# Side-chain changes in a minibinder against a DUF3240 protein

The target is a DUF3240 domain-containing protein from a Gemmatimonadales bacterium.

Target sequence: MHRLFFITYSGTHPSLVTDVLKEKHVTGYTCVQEACGEGVSGPRQGSRAFPGQTALFFSVVPADRYEDLVRALKAQARSMPDGERLHVSTLGVEEFF

Starting binder sequence: SFSKKQRQRSFEKMKSLFAFLKENAEKSAEDEEDFDSVVEIFEELKEEMERLEKQSKNDPEDQEKIRELKELYRELREILAKGANQ

Predicted structure:
Amino acid sequence: MHRLFFITYSGTHPSLVTDVLKEKHVTGYTCVQEACGEGVSGPRQGSRAFPGQTALFFSVVPADRYEDLVRALKAQARSMPDGERLHVSTLGVEEFF
Amino acid sequence: SFSKKQRQRSFEKMKSLFAFLKENAEKSAEDEEDFDSVVEIFEELKEEMERLEKQSKNDPEDQEKIRELKELYRELREILAKGANQ
């Protein structure tokens, strides 16, 4: 049994999302936009890749890892800098892809 | 060249998400929380599709991908509209 996570992030620090996913060993996430993480390892701090744009992440995780991941993402959402937002939508899935 | 390759990857991801939501939308119509999640995700994908369309209006291959996304978008919109009236 699995759940789809769909994460929306509005801000300029996508590592706030990707660091949580790495900490929780979520290695199978996908970012819809090309600027969401793998291309930001260089001098891209001021890239403005996310100003005025919501970054979209998704992953499918086993149900037994769901609560720990949700708890971590909600904690991160509460600690967002002013003007930045993080939101999580989830969906139960019987078959995935 | 690189920018186009990255845009093509985004199109494939969007196409996969729309197809996934379309397959699950009828099942989710019977569960208000899941239906709300599908609607939420649908609206975010719609906004991103519109952004990609603006970036790609002068490229014929991109235009083909946008047409495919719009078809999936319309199909999903119809399914969600029926579920909201249930």

All structures and binding effects described here are computed predictions, not measurements.

Round 1. The change is E44T, in the binder's second helix, where the glutamate lies against target strand residues F6 and T8. The sequence containing it is predicted to bind more tightly and becomes the incumbent. T44 touches target F6 and L56, while binder E40 gains contact with target H87. A short, uncharged side chain probably suits this greasy patch better than a carboxylate.

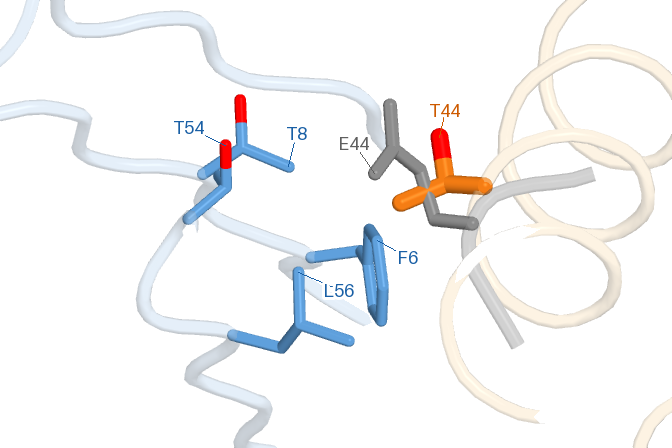
E44T beside target F6, T8 and L56, with the old side chain in gray, the new one in orange and target residues in blue. In every panel, a dashed line is a polar contact in that particular model; the description keeps to bonds found in a majority of the models.

Round 2. E23D shortens a first-helix glutamate that has no lasting contact with the target. In the prediction, the binder may well bind just as before, and the incumbent stays. D23 makes no stable contact either, so exchanging these acids seems to matter little, although binder E40 no longer packs against target H87.

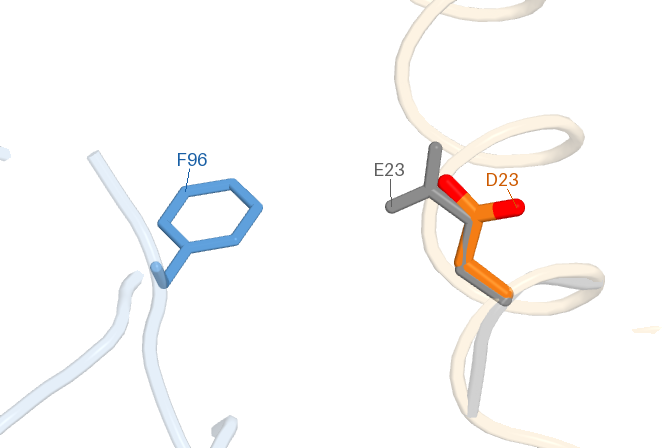
E23D near target F96.

Round 3. E40K and I41Q alter neighbors in the second helix. Binder E40 hydrogen-bonds to target H87 and S89, and I41 rests on target F6 and S89. The double variant is computed to reduce affinity greatly and is discarded. No reliable binding arrangement emerges. Reversing a charge or placing an amide against the phenyl ring could each be costly, and their effects cannot be separated.

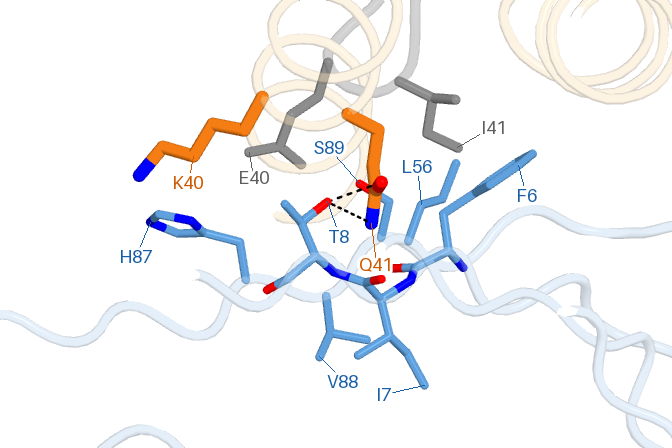
E40K and I41Q with target F6, H87 and S89.

Round 4. E48G removes a second-helix side chain that hydrogen-bonds to target Q33 and lies against Q33 and L56. The modelled change seems to hurt binding severely, so E48 is retained. The binder can no longer be placed with confidence. Glycine offers neither of those interactions and tends to destabilize helices, and either defect may contribute.

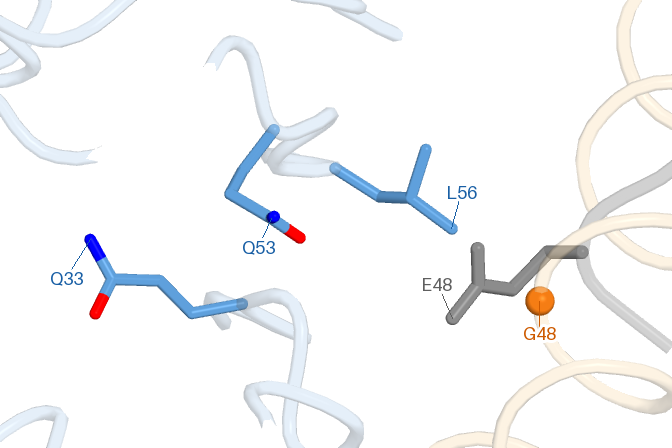
E48G with target Q33, Q53 and L56.

Round 5. D34E lengthens a second-helix aspartate that forms a salt bridge with target R3, touches L91 and hydrogen-bonds to the G92 backbone. Incorporating it is expected to reduce affinity sharply, and the incumbent stands. The glutamate keeps both polar interactions but loses target L91, which binder I41 now touches. The extra methylene may strain a site fitted to aspartate, though the contacts hardly explain so large a penalty.

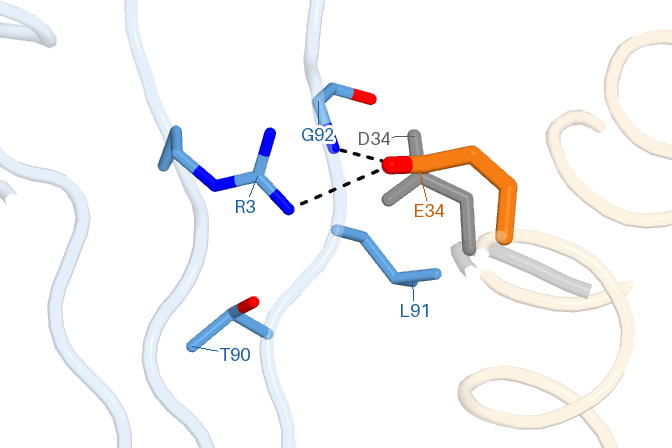
D34E with target R3, L91 and G92.

Round 6. R51Q replaces a second-helix arginine that leans on target loop residue Q53. This sequence is predicted to bind more loosely and is set aside. Q51 finds no steady partner; elsewhere, binder L17 loses target F6 and binder K13 gains packing against target C31. Arginine's length is probably what lets it reach the loop.

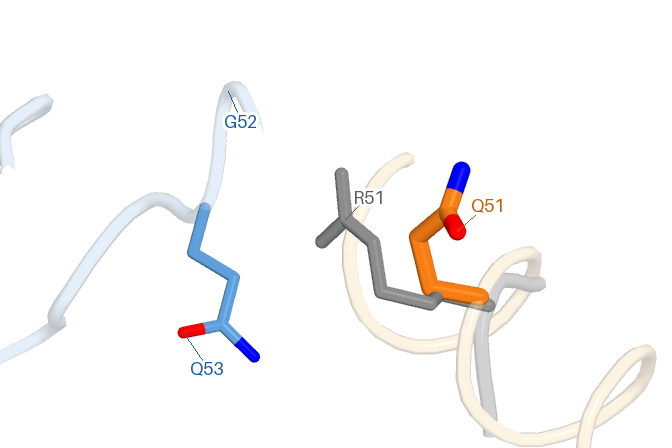
R51Q with target G52 and Q53.

Round 7. K13A truncates a first-helix lysine that lies along target T30 and V32, hydrogen-bonds to the C31 backbone and pairs with the charge of target E34. With this change, the modelled binder may well bind far less avidly, so the lysine stays. Alanine only grazes the surface and the binder shifts, moving the hydrogen bond of its S10 from the backbone of target V32 to that of Q33. Lysine apparently anchors this loop with both its hydrocarbon stem and its charged tip.

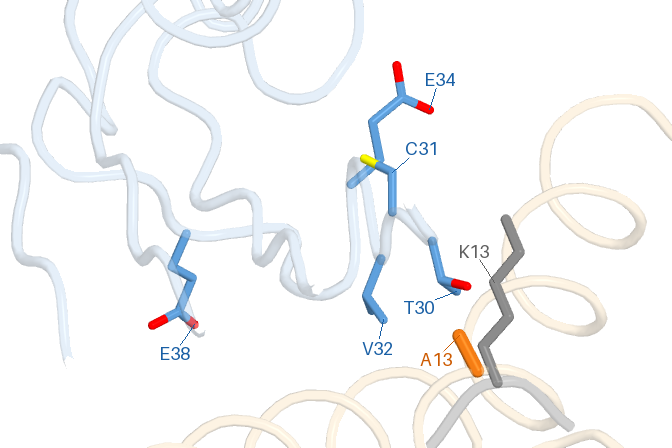
K13A with target T30, C31, V32 and E34.

Round 8. F20W and T44F enlarge a side chain on each helix. Binder F20 sits against target L4, V93 and F97, and T44 against target F6 and L56. This variant is predicted to be strongly affinity-reducing and is dropped. The calculation yields no trustworthy complex. Crowding is a plausible cause, but neither ring can be blamed individually.

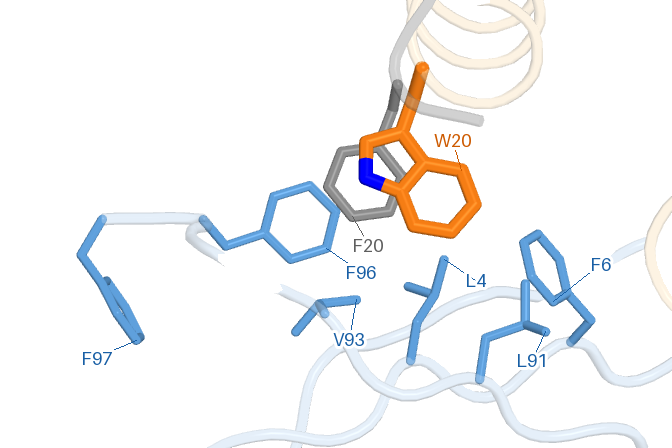
F20W, one of the paired changes, with target L4, V93 and F97.

Round 9. S37A removes a second-helix hydroxyl from a residue that hydrogen-bonds to the backbone of target T90. In the calculation it seems to hurt binding, and the incumbent is unchanged. A37 merely brushes T90. Alanine is a good helix former, but that apparently cannot compensate for leaving a backbone group on the target strand without its partner.

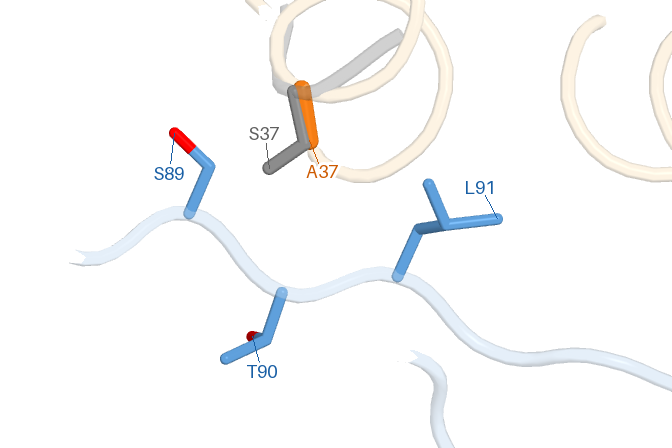
S37A with target S89, T90 and L91.

Round 10. L45V shortens a second-helix leucine that contacts target F6. Incorporating valine is expected to reduce affinity, so leucine is kept. V45 still touches F6, but binder I41 loses target S89. Valine branches close to the backbone and is less comfortable in a helix, which may disturb the neighboring packing.

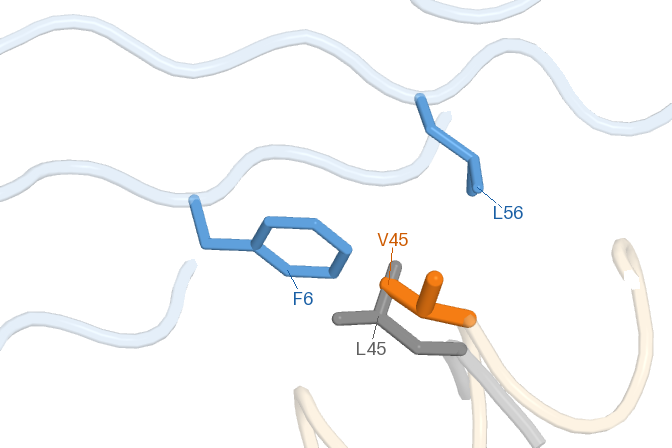
L45V with target F6 and L56.

Round 11. F20I exchanges the first-helix ring resting on target L4, V93 and F97 for a smaller aliphatic group. The resulting sequence is predicted to bind more tightly and becomes the incumbent. I20 touches target F96 instead. Binder L17 now reaches target L4, and binder N24 meets target V93 and hydrogen-bonds to the E94 backbone, although binder E48 stops packing against target Q33. Less bulk may allow the helix to settle closer, improving its neighbors' contacts.

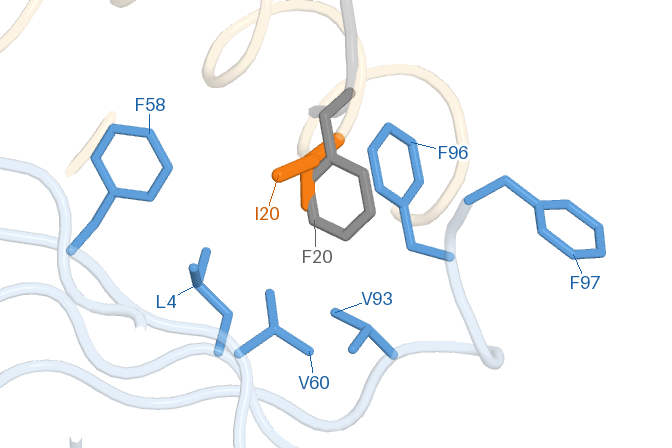
F20I with target L4, V93, F96 and F97.

Round 12. S16L puts a hydrophobic side chain in place of a first-helix serine with no regular target contact. The computed result is that the binder may well bind less avidly, and the change is not kept. L16 reaches target F58, and binder N24 and E48 gain packing, but binder R9 and K13 both lose their salt bridges to target E34. The added surface seems not to repay the lost charge pairing.

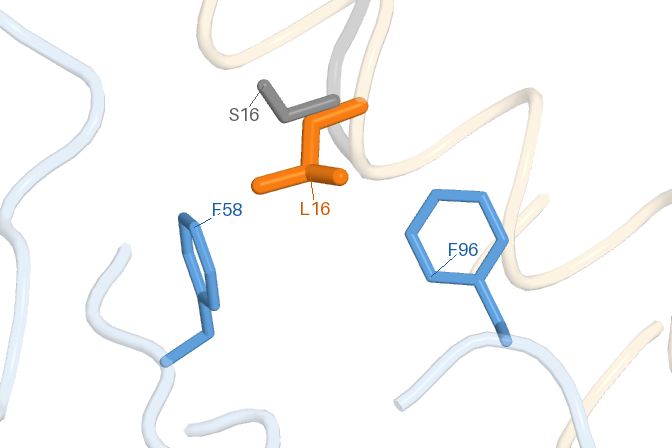
S16L with target F58 and F96.

Round 13. S10N enlarges the first-helix serine that hydrogen-bonds to the backbone of target V32. The variant is modelled as affinity-reducing, leaving the incumbent in place. N10 touches V32 without the hydrogen bond, and binder Q6 and R9 lose contact with target E34, including the R9 salt bridge. Asparagine is probably too large to approach the loop as serine does.

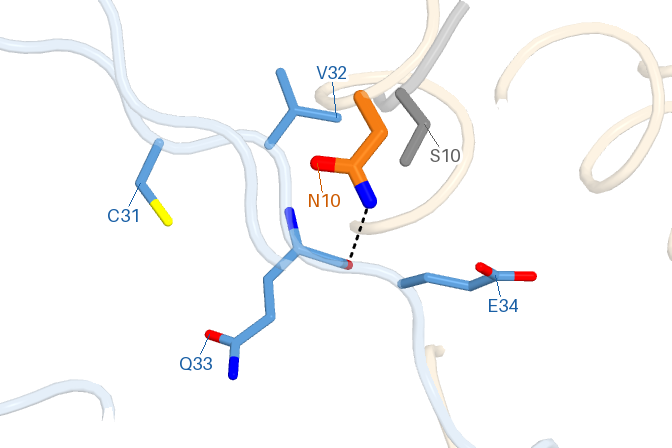
S10N with target V32, Q33 and E34.

Round 14. S10N is now combined with L17G in the same helix. Binder S10 bonds to the target V32 backbone, while L17 covers target L4, F6 and F58. In the prediction, the pair seems to hurt binding greatly and is rejected. N10 again only packs against V32, G17 scarcely reaches the rings, and binder N24 and D34 lose their hydrogen bonds to the target backbone. Since S10N alone costs less, L17G probably adds the further penalty by uncovering a hydrophobic patch and loosening the helix.

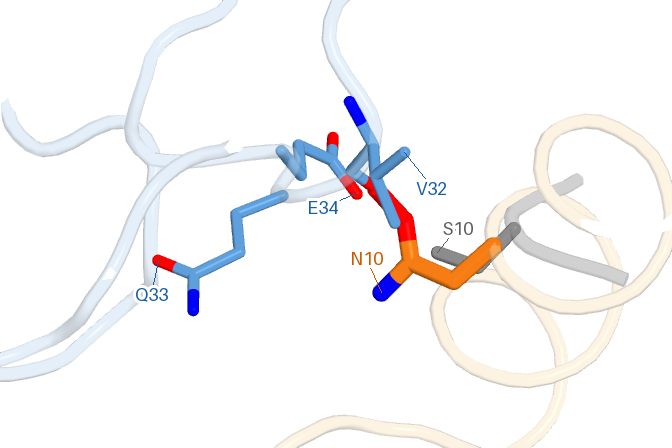
S10N, one of the paired changes, with target V32, Q33 and E34.

Round 15. V38A and E40F both fall in the second helix. Binder V38 touches target L91, and E40 hydrogen-bonds to target H87 and S89. Incorporating the pair is expected to boost affinity, and this design becomes the incumbent. A38 makes only glancing contact with L91, while F40 spreads across target F6, T8 and H87. Binder I20 loses target F96, and binder L45 loses target F6. The ring may gain more by covering the strands than the acid did through hydrogen bonds, but neither change is tested alone.

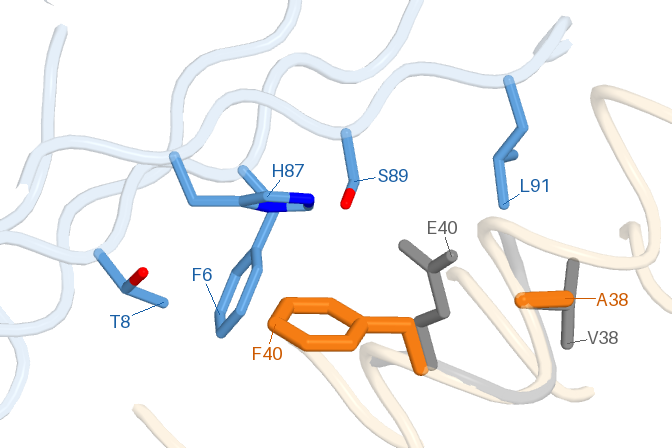
V38A and E40F with target F6, T8, H87 and L91.

Round 16. E23A removes the charge of the first-helix glutamate, which still has no persistent target partner. The sequence is predicted to bind with about the same tightness, so the incumbent remains. A23 grazes target E95, and binder N24 gains a hydrogen bond to that residue's backbone, to no evident advantage. As with aspartate, the position appears tolerant.

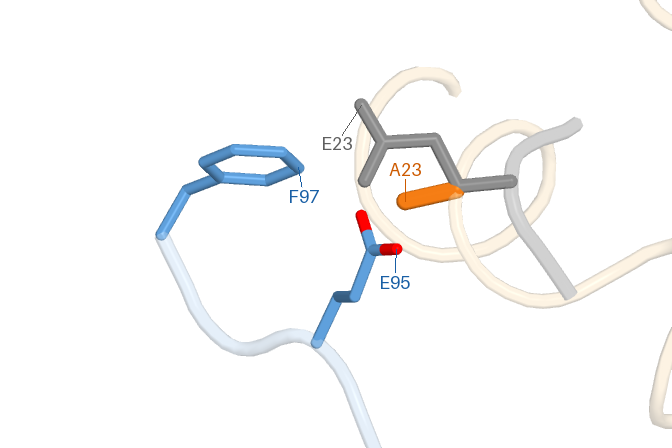
E23A with target E95 and F97.

Round 17. K5A and S37A change one residue in each helix. Binder K5 has no stable target contact, whereas S37 nestles against target S89, T90 and L91 and bonds to the T90 backbone. With both, the binder may well bind less avidly, according to the prediction, and neither is adopted. A5 remains unengaged and A37 keeps only L91, while binder N24 trades its hold on target V93 and E94 for L91. The missing hydroxyl is the likelier cause, given the result for S37A alone in round 9.

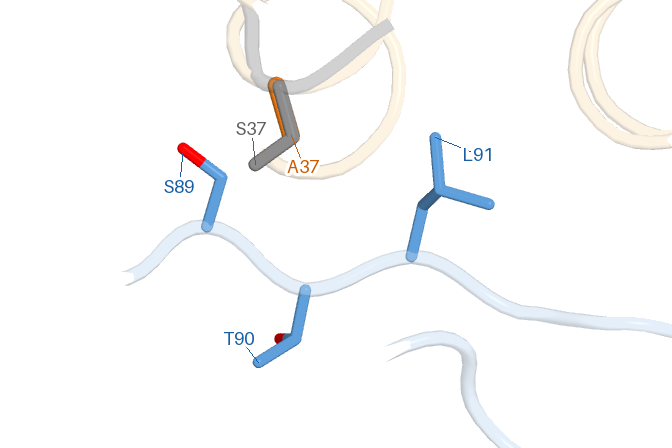
S37A, one of the paired changes, with target S89, T90 and L91.

The best design overall is the incumbent from round 15, carrying F20I, V38A, E40F and E44T. Its interface is modelled with confidence, and it is predicted to bind far better than the starting sequence.

Final binder sequence: SFSKKQRQRSFEKMKSLFAILKENAEKSAEDEEDFDSAVFIFETLKEEMERLEKQSKNDPEDQEKIRELKELYRELREILAKGANQ

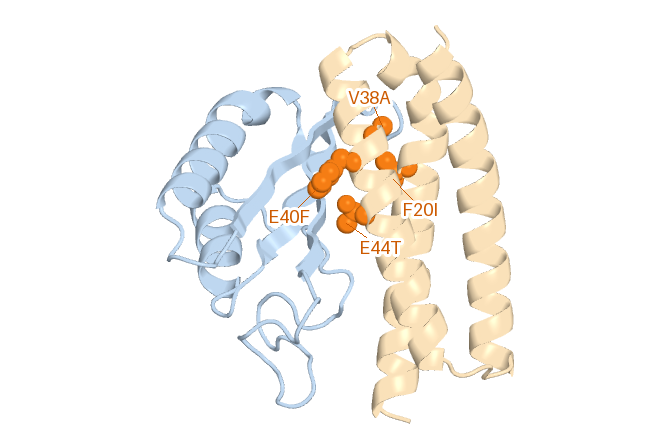
The whole final complex, with the target in pale blue, the binder in pale orange and side chains that differ from the start as orange spheres.

The predictions favor a binder that covers the target's strand surface around L4, F6, L56 and F58 with well-fitted, uncharged side chains. In the binder these are leucine at 17, isoleucine at 41, a compact threonine at 44 and phenylalanine at 40, the last supported only in combination with alanine at 38. Isoleucine is preferred to phenylalanine at 20, and leucine to valine at 45, although neither keeps a steady target contact in the final model.

Around this patch, the predictions favor polar side chains of the proper length. Binder S10 and S37 bond to the target backbone at V32 and T90, and binder N24 does so at E94. Binder R9 and K13 pair with target E34, binder K27 with target E94, and binder D34 with target R3. Glutamate at 48 and arginine at 51 are worth retaining, while position 23 accepts either acid or alanine.

The computed outcomes argue against glycine at helical contact positions, removing the lysine at 13, replacing the backbone-binding serines and lengthening the acid at 34. They also disfavor leucine at 16, large rings at 20 and 44 together, and lysine at 40 combined with glutamine at 41. Added hydrophobic contact appears useful here only when the surrounding polar anchors stay in place.